# Designing a minibinder against the penicillinase repressor

The target is the penicillinase repressor from Planctomycetia.

Target sequence: MPHRPESMMLTGPEAEIMNVLWNVGEATVAEVVERLPRELAYTTVMTTIRILEEKGFVANKGKRGRAFVYAAAVEKSAVTGSMTSEVANRLFGGSVKSLVLNMISDPKVNHEDLAEIKQLIEQLEARK

Starting binder sequence: SEEEAEYNRSPLGNFLDFMLYKVKNRGGLSPADIADAERLLSMFDGPEPKDLAAELRAVVAAAQ

Co-folded model of the target and the binder:
Amino acid sequence: MPHRPESMMLTGPEAEIMNVLWNVGEATVAEVVERLPRELAYTTVMTTIRILEEKGFVANKGKRGRAFVYAAAVEKSAVTGSMTSEVANRLFGGSVKSLVLNMISDPKVNHEDLAEIKQLIEQLEARK
Amino acid sequence: SEEEAEYNRSPLGNFLDFMLYKVKNRGGLSPADIADAERLLSMFDGPEPKDLAAELRAVVAAAQ
Repeated sequence: MPHRPESMMLTGPEAEIMNVLWNVGEATVAEVVERLPRELAYTTVMTTIRILEEKGFVANKGKRGRAFVYAAAVEKSAVTGSMTSEVANRLFGGSVKSLVLNMISDPKVNHEDLAEIKQLIEQLEARK
Repeated sequence: SEEEAEYNRSPLGNFLDFMLYKVKNRGGLSPADIADAERLLSMFDGPEPKDLAAELRAVVAAAQ
């Protein structure tokens, strides 16, 4: 059935590039290369942006001088929501509850984090 | 085709501008920049924008 949501599981390089575009709004390939948190070859970034464009994650916004300028064509929240659901499905039996419990049980989640999470839960319960 | 050549102008032109910026402002090209240039030039699978390719080759040659 073709009505299933498209997979939004980004590869490591794809996610890193999308994060740059979400942060800066729009960029050329060279600008993305300069802003990545690690060194990727220009040709790798160029090829990956073309793949992201073909998949609909990136839009070509025209030229600045000789270079195409690219922007994210999807909201970050939509991608992170889809990737989170995919993790829940593949590793937690489709249980968002199990994924959340796993995440908040991490020792790196401190008391202040838990208090914030509790407050958000209360807000969400009130909106039912 | 003209459309393929135009599609290939953007990555080559963008890289060339990036290299010219580095020559002017960053003291020249690194070995990694030269390797990227060679990879980019080898990746054309259709009509290459020969004017830009020639210019990039000249910039790389002058930097070595």

All structures here are computed, and every effect on binding is a prediction drawn from them rather than a measurement.

## The second helix and the target's loop around Leu40

Round 1 makes the swap A32F in the binder's second helix. The starting design has no reliable docked position, so Ala32 cannot be assigned any contacts. The variant ranks far higher and becomes the reference, the best design so far, on which further swaps are made. Phe32 lies against the target's loop residues Glu39, Leu40 and Ala41. Its broad ring probably supplies an anchoring surface that a methyl group cannot.

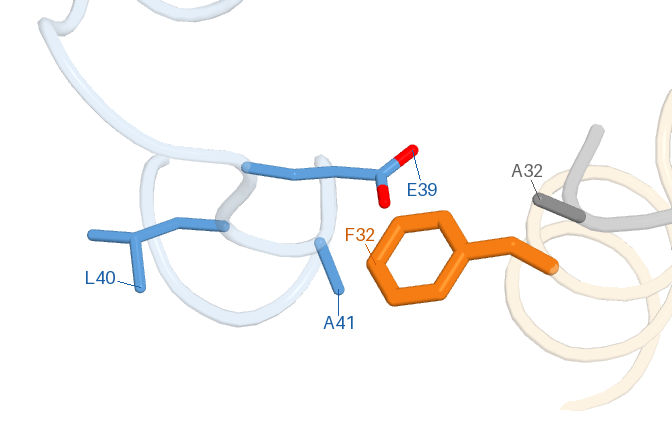
A32F beside target Glu39, Leu40 and Ala41, with the old side chain in gray, the new one in orange and target residues in blue. Throughout, dashed lines are the polar contacts of just the one model drawn; the text goes by what most predictions agree on, which may be fewer bonds.

Round 2 tries F32E, replacing the ring on that loop with a carboxylate. This is expected to hurt, and Phe32 stays. Glu32 finds no lasting partner on the target. Lost nonpolar packing is the likely cost, perhaps compounded by repulsion from target Glu39.

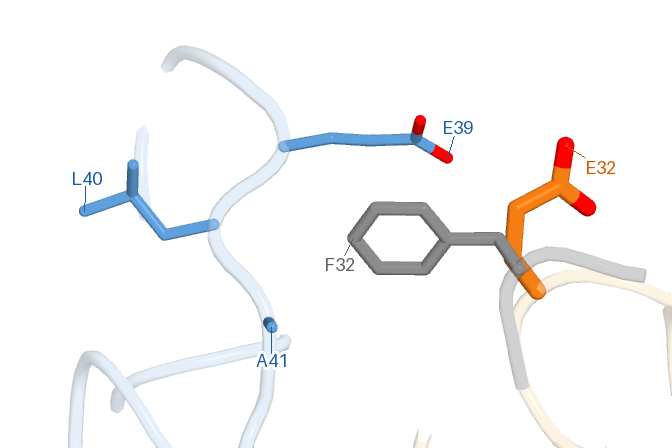
F32E beside target Glu39, Leu40 and Ala41.

Round 3 moves one helical turn along, to D36W. Binder Asp36 rests against target Ala41 and Tyr42, and hydrogen-bonds to the backbone of Tyr42 and Thr43 and to the Thr43 side chain. The swap ranks far lower and is dropped. The binder no longer docks convincingly. A small carboxylate suits exposed backbone NH groups, whereas tryptophan cannot accept those bonds and is probably too bulky for the site.

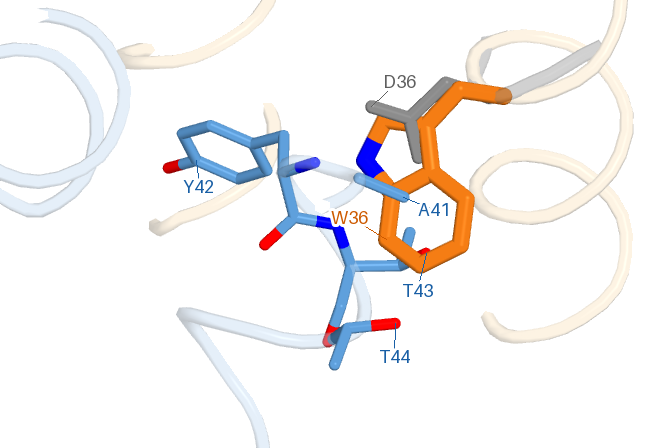
D36W laid onto the reference's pose, near target Ala41, Tyr42, Thr43 and Thr44.

## Around target Arg66, Phe68 and Thr43

Round 4 tests D17I in the first helix, where Asp17 forms a salt bridge with target Arg66. The change is expected to hurt greatly, so Asp17 remains. Again no dependable complex emerges. Isoleucine cannot pair with arginine's charge, which suggests that the salt bridge helps hold the binder in place.

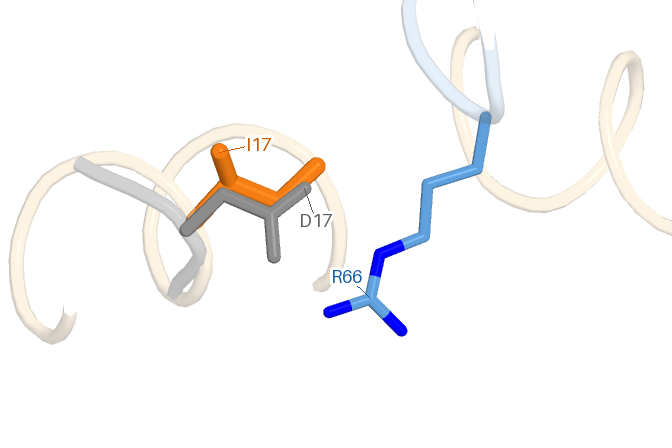
D17I laid onto the reference's pose, near target Arg66.

In round 5 the swap is S10A. Binder Ser10 touches target Phe68 and hydrogen-bonds to its backbone. The alanine version ranks higher and is the new reference. Ala10 still sits against Phe68, without the hydrogen bond. A methyl group may suit this aromatic neighbor better, and alanine also favors a helix more than serine does. An interface hydrogen bond does not always repay the cost of taking a hydroxyl out of water.

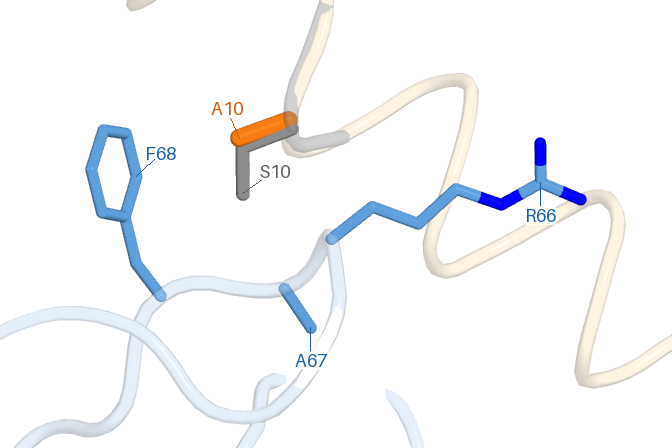
S10A beside target Arg66, Ala67 and Phe68.

Round 6 makes R39K in the second helix, where Arg39 only grazes target Ala41 and Thr43. The ranking is about level, and the reference keeps arginine. Lys39 settles against Thr43, but one long, positive side chain seems to serve as well as the other.

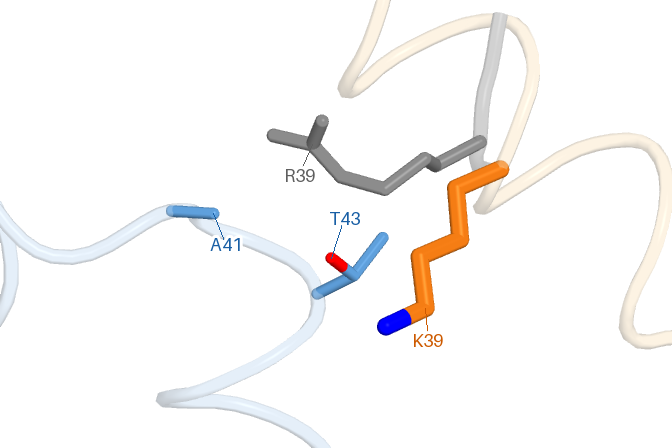
R39K beside target Ala41 and Thr43.

Round 7 brings L16M to the first helix, at a leucine that just brushes target Arg66. It ranks lower, and Leu16 is retained. Met16 makes fuller contact with Arg66, so the contacts do not explain the decline.

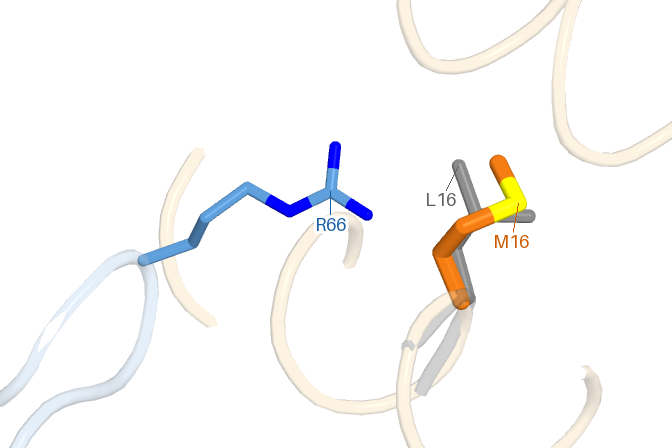
L16M beside target Arg66.

## The first helix against the target's helices

Round 8 tries F18L. Binder Phe18 covers Ala30, Val33 and Glu34 on a target helix. Little change is expected, and Phe18 stays. Leu18 keeps Ala30 and Glu34 but loses Val33, so a smaller hydrophobic side chain can apparently cover enough of this patch.

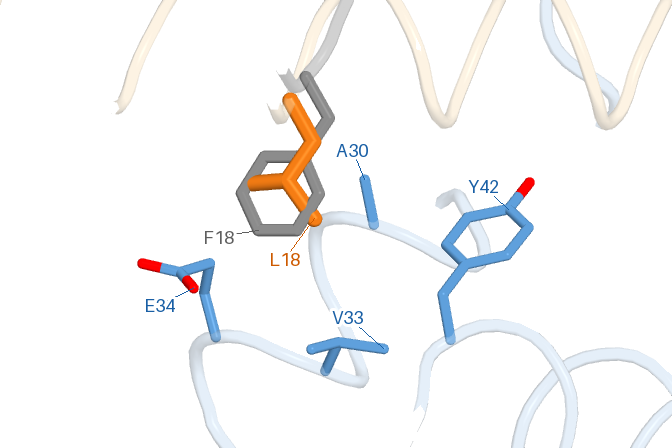
F18L beside target Ala30, Val33, Glu34 and Tyr42.

Round 9 introduces P11H. Binder Pro11 touches target Met46, and its backbone hydrogen-bonds to target Tyr42. The swap is expected to help and joins Phe32 and Ala10 in the reference. His11 keeps the backbone bond, nestles among target Val29, Tyr42, Met46 and Tyr70, and hydrogen-bonds to both tyrosines.

Its neighbors shift too. Binder Glu4 gains a salt bridge with target Arg50, binder Tyr7 loses its hydrogen bonds to Arg50 while gaining contact with target Met46, and binder Asn14 bonds to the backbone of target Val29. Better filling of the pocket is a plausible reason for the gain, though removing a proline from the helix may also contribute.

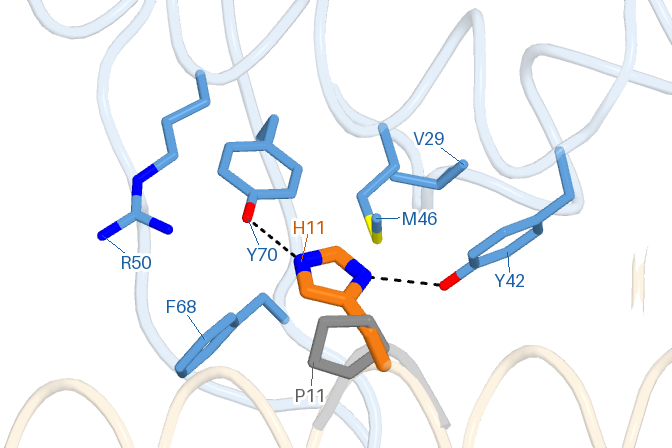
P11H among target Val29, Tyr42, Met46, Arg50, Phe68 and Tyr70.

Round 10 follows with H11F, exchanging the ring that bonds to both tyrosines for a nonpolar one. The two designs rank about alike, so His11 is kept. Phe11 contacts target Val29, Met46, Arg50 and Tyr70 and preserves only the backbone bond to Tyr42. Elsewhere, binder Tyr7 gains a hydrogen bond to target Glu53, while binder Glu4, Glu6 and Tyr7 lose contacts with target Arg50, Lys63 and Met46, respectively. Histidine's side-chain hydrogen bonds appear dispensable when another ring fills the space.

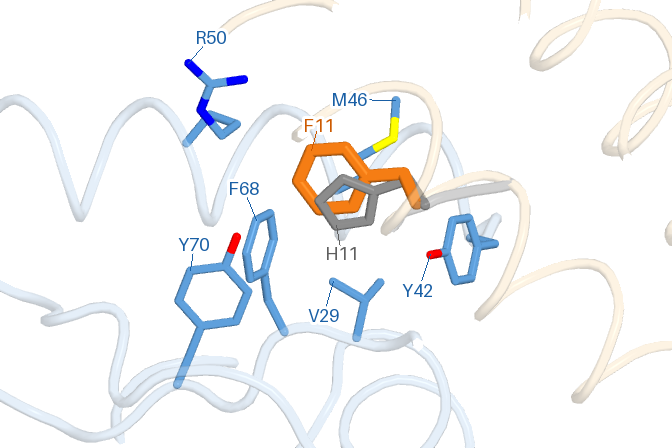
H11F among target Val29, Tyr42, Met46, Arg50, Phe68 and Tyr70.

Round 11 applies F18I to the ring lying over target Ala30, Val33 and Glu34. This ranks lower and is set aside. Ile18 touches target Ala30 and Tyr42, giving up both Val33 and Glu34. Binder Asn14 loses its bond to target Val29, although binder Arg39 gains packing against target Thr43. Because leucine is tolerated here, shape is a likelier cause than size: isoleucine branches close to the backbone and may not reach across the patch.

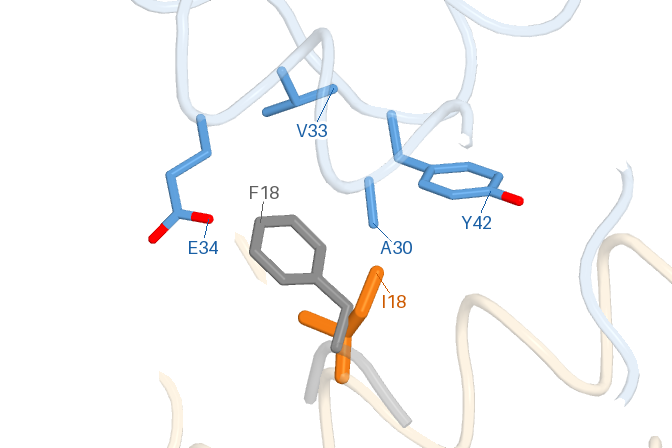
F18I beside target Ala30, Val33, Glu34 and Tyr42.

## Along the target helix from Tyr42 to Arg50

Round 12 tests L40F in the second helix, where Leu40 meets target Thr43 and Met46. The predicted effect is roughly neutral, and leucine stays. Phe40 holds both contacts and adds target Tyr42. Meanwhile binder His11 trades packing against target Val29 and Tyr42 for Phe68, and binder Asn14 loses its bond to Val29. The larger ring seems to redistribute contact without a net gain.

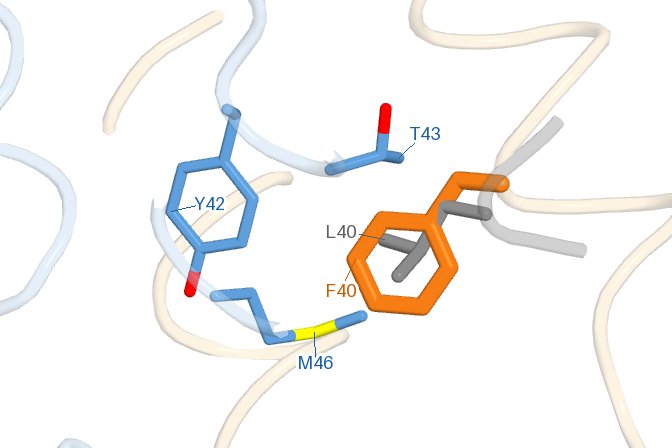
L40F beside target Tyr42, Thr43 and Met46.

Round 13, E4D, shortens the binder side chain that forms a salt bridge with target Arg50. The ranking hardly moves, leaving Glu4 in place. Asp4 scarcely reaches Arg50, and binder His11 picks up target Phe68. This salt bridge probably contributes little.

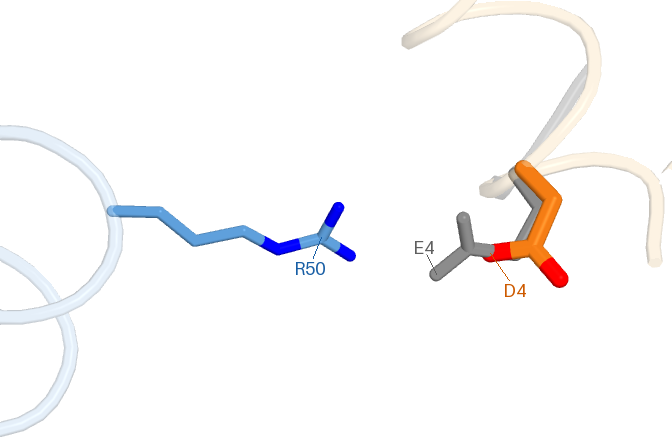
E4D beside target Arg50.

Round 14 makes R39V. In the current reference, binder Arg39 hydrogen-bonds to target Thr43. The swap is expected neither to help nor to hurt, and is not carried forward. Val39 rests against Thr43 instead. Together with the lysine result, this suggests that the position demands neither length nor charge.

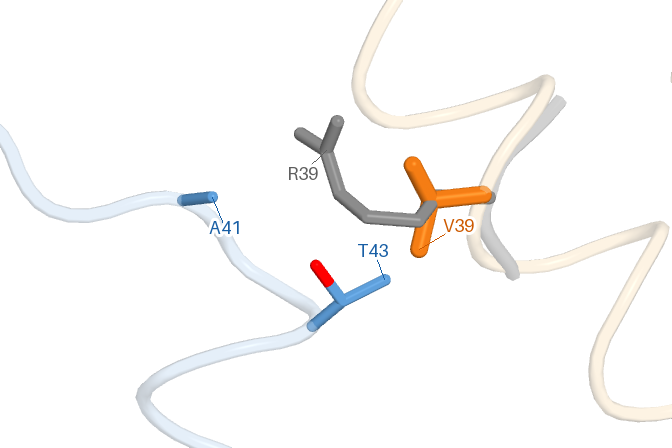
R39V beside target Ala41 and Thr43.

Round 15 tries E4Q, removing the charge that pairs with target Arg50 while keeping the length. It ranks about even with the reference, which keeps Glu4. Gln4 hydrogen-bonds to Arg50, and binder His11 again gains target Phe68. A neutral polar partner seems sufficient here.

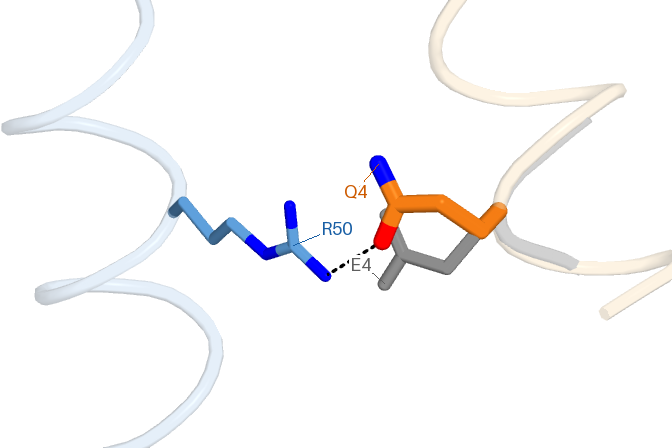
E4Q beside target Arg50.

Round 16 makes H11M, putting a flexible chain where histidine contacts target Val29, Tyr42, Met46 and Tyr70. The ranking is essentially unchanged, and His11 remains. Met11 fits against target Val29, Met46, Phe68 and Tyr70 and keeps the backbone bond to Tyr42. Binder Leu40 gains contact with Tyr42, while binder Glu4 loses its salt bridge and binder Tyr7 its packing against Met46. With histidine, phenylalanine and methionine performing alike, occupying the pocket probably matters more than aromaticity or side-chain hydrogen bonds.

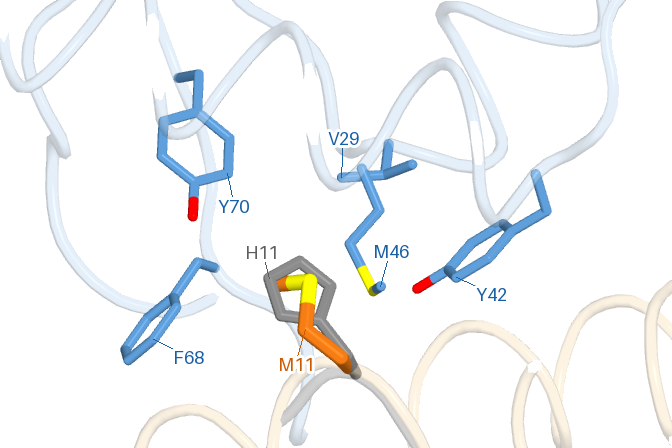
H11M among target Val29, Tyr42, Met46, Phe68 and Tyr70.

## The whole interface

The best design overall is the reference from round 9, carrying A32F, S10A and P11H. It ranks far higher than the start, and its interface is predicted with confidence.

Final binder sequence: SEEEAEYNRAHLGNFLDFMLYKVKNRGGLSPFDIADAERLLSMFDGPEPKDLAAELRAVVAAAQ

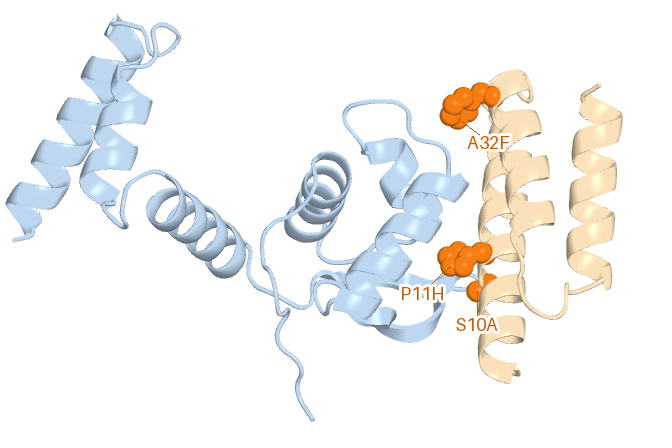
The final complex, with the target in pale blue, the binder in pale orange and the side chains that differ from the start as orange spheres.

The predictions favor a binder whose two helices combine hydrophobic packing with two well-placed aspartates. On the second helix, they favor phenylalanine at position 32 over the target's Glu39 to Ala41 loop, and Asp36 against the backbone of target Tyr42 and Thr43. On the first, they favor Asp17 opposite target Arg66, a small nonpolar alanine at position 10 against target Phe68, and a sizable side chain at position 11 (histidine, phenylalanine or methionine) among target Val29, Met46 and Tyr70. Position 18 does best with phenylalanine or leucine, which reach both target Ala30 and Glu34.

Binder positions 4, 39 and 40 tolerate the alternatives tried. The changes to avoid, by these predictions, are a large hydrophobic residue in place of either aspartate, a negative charge at position 32, isoleucine at position 18 and methionine at position 16.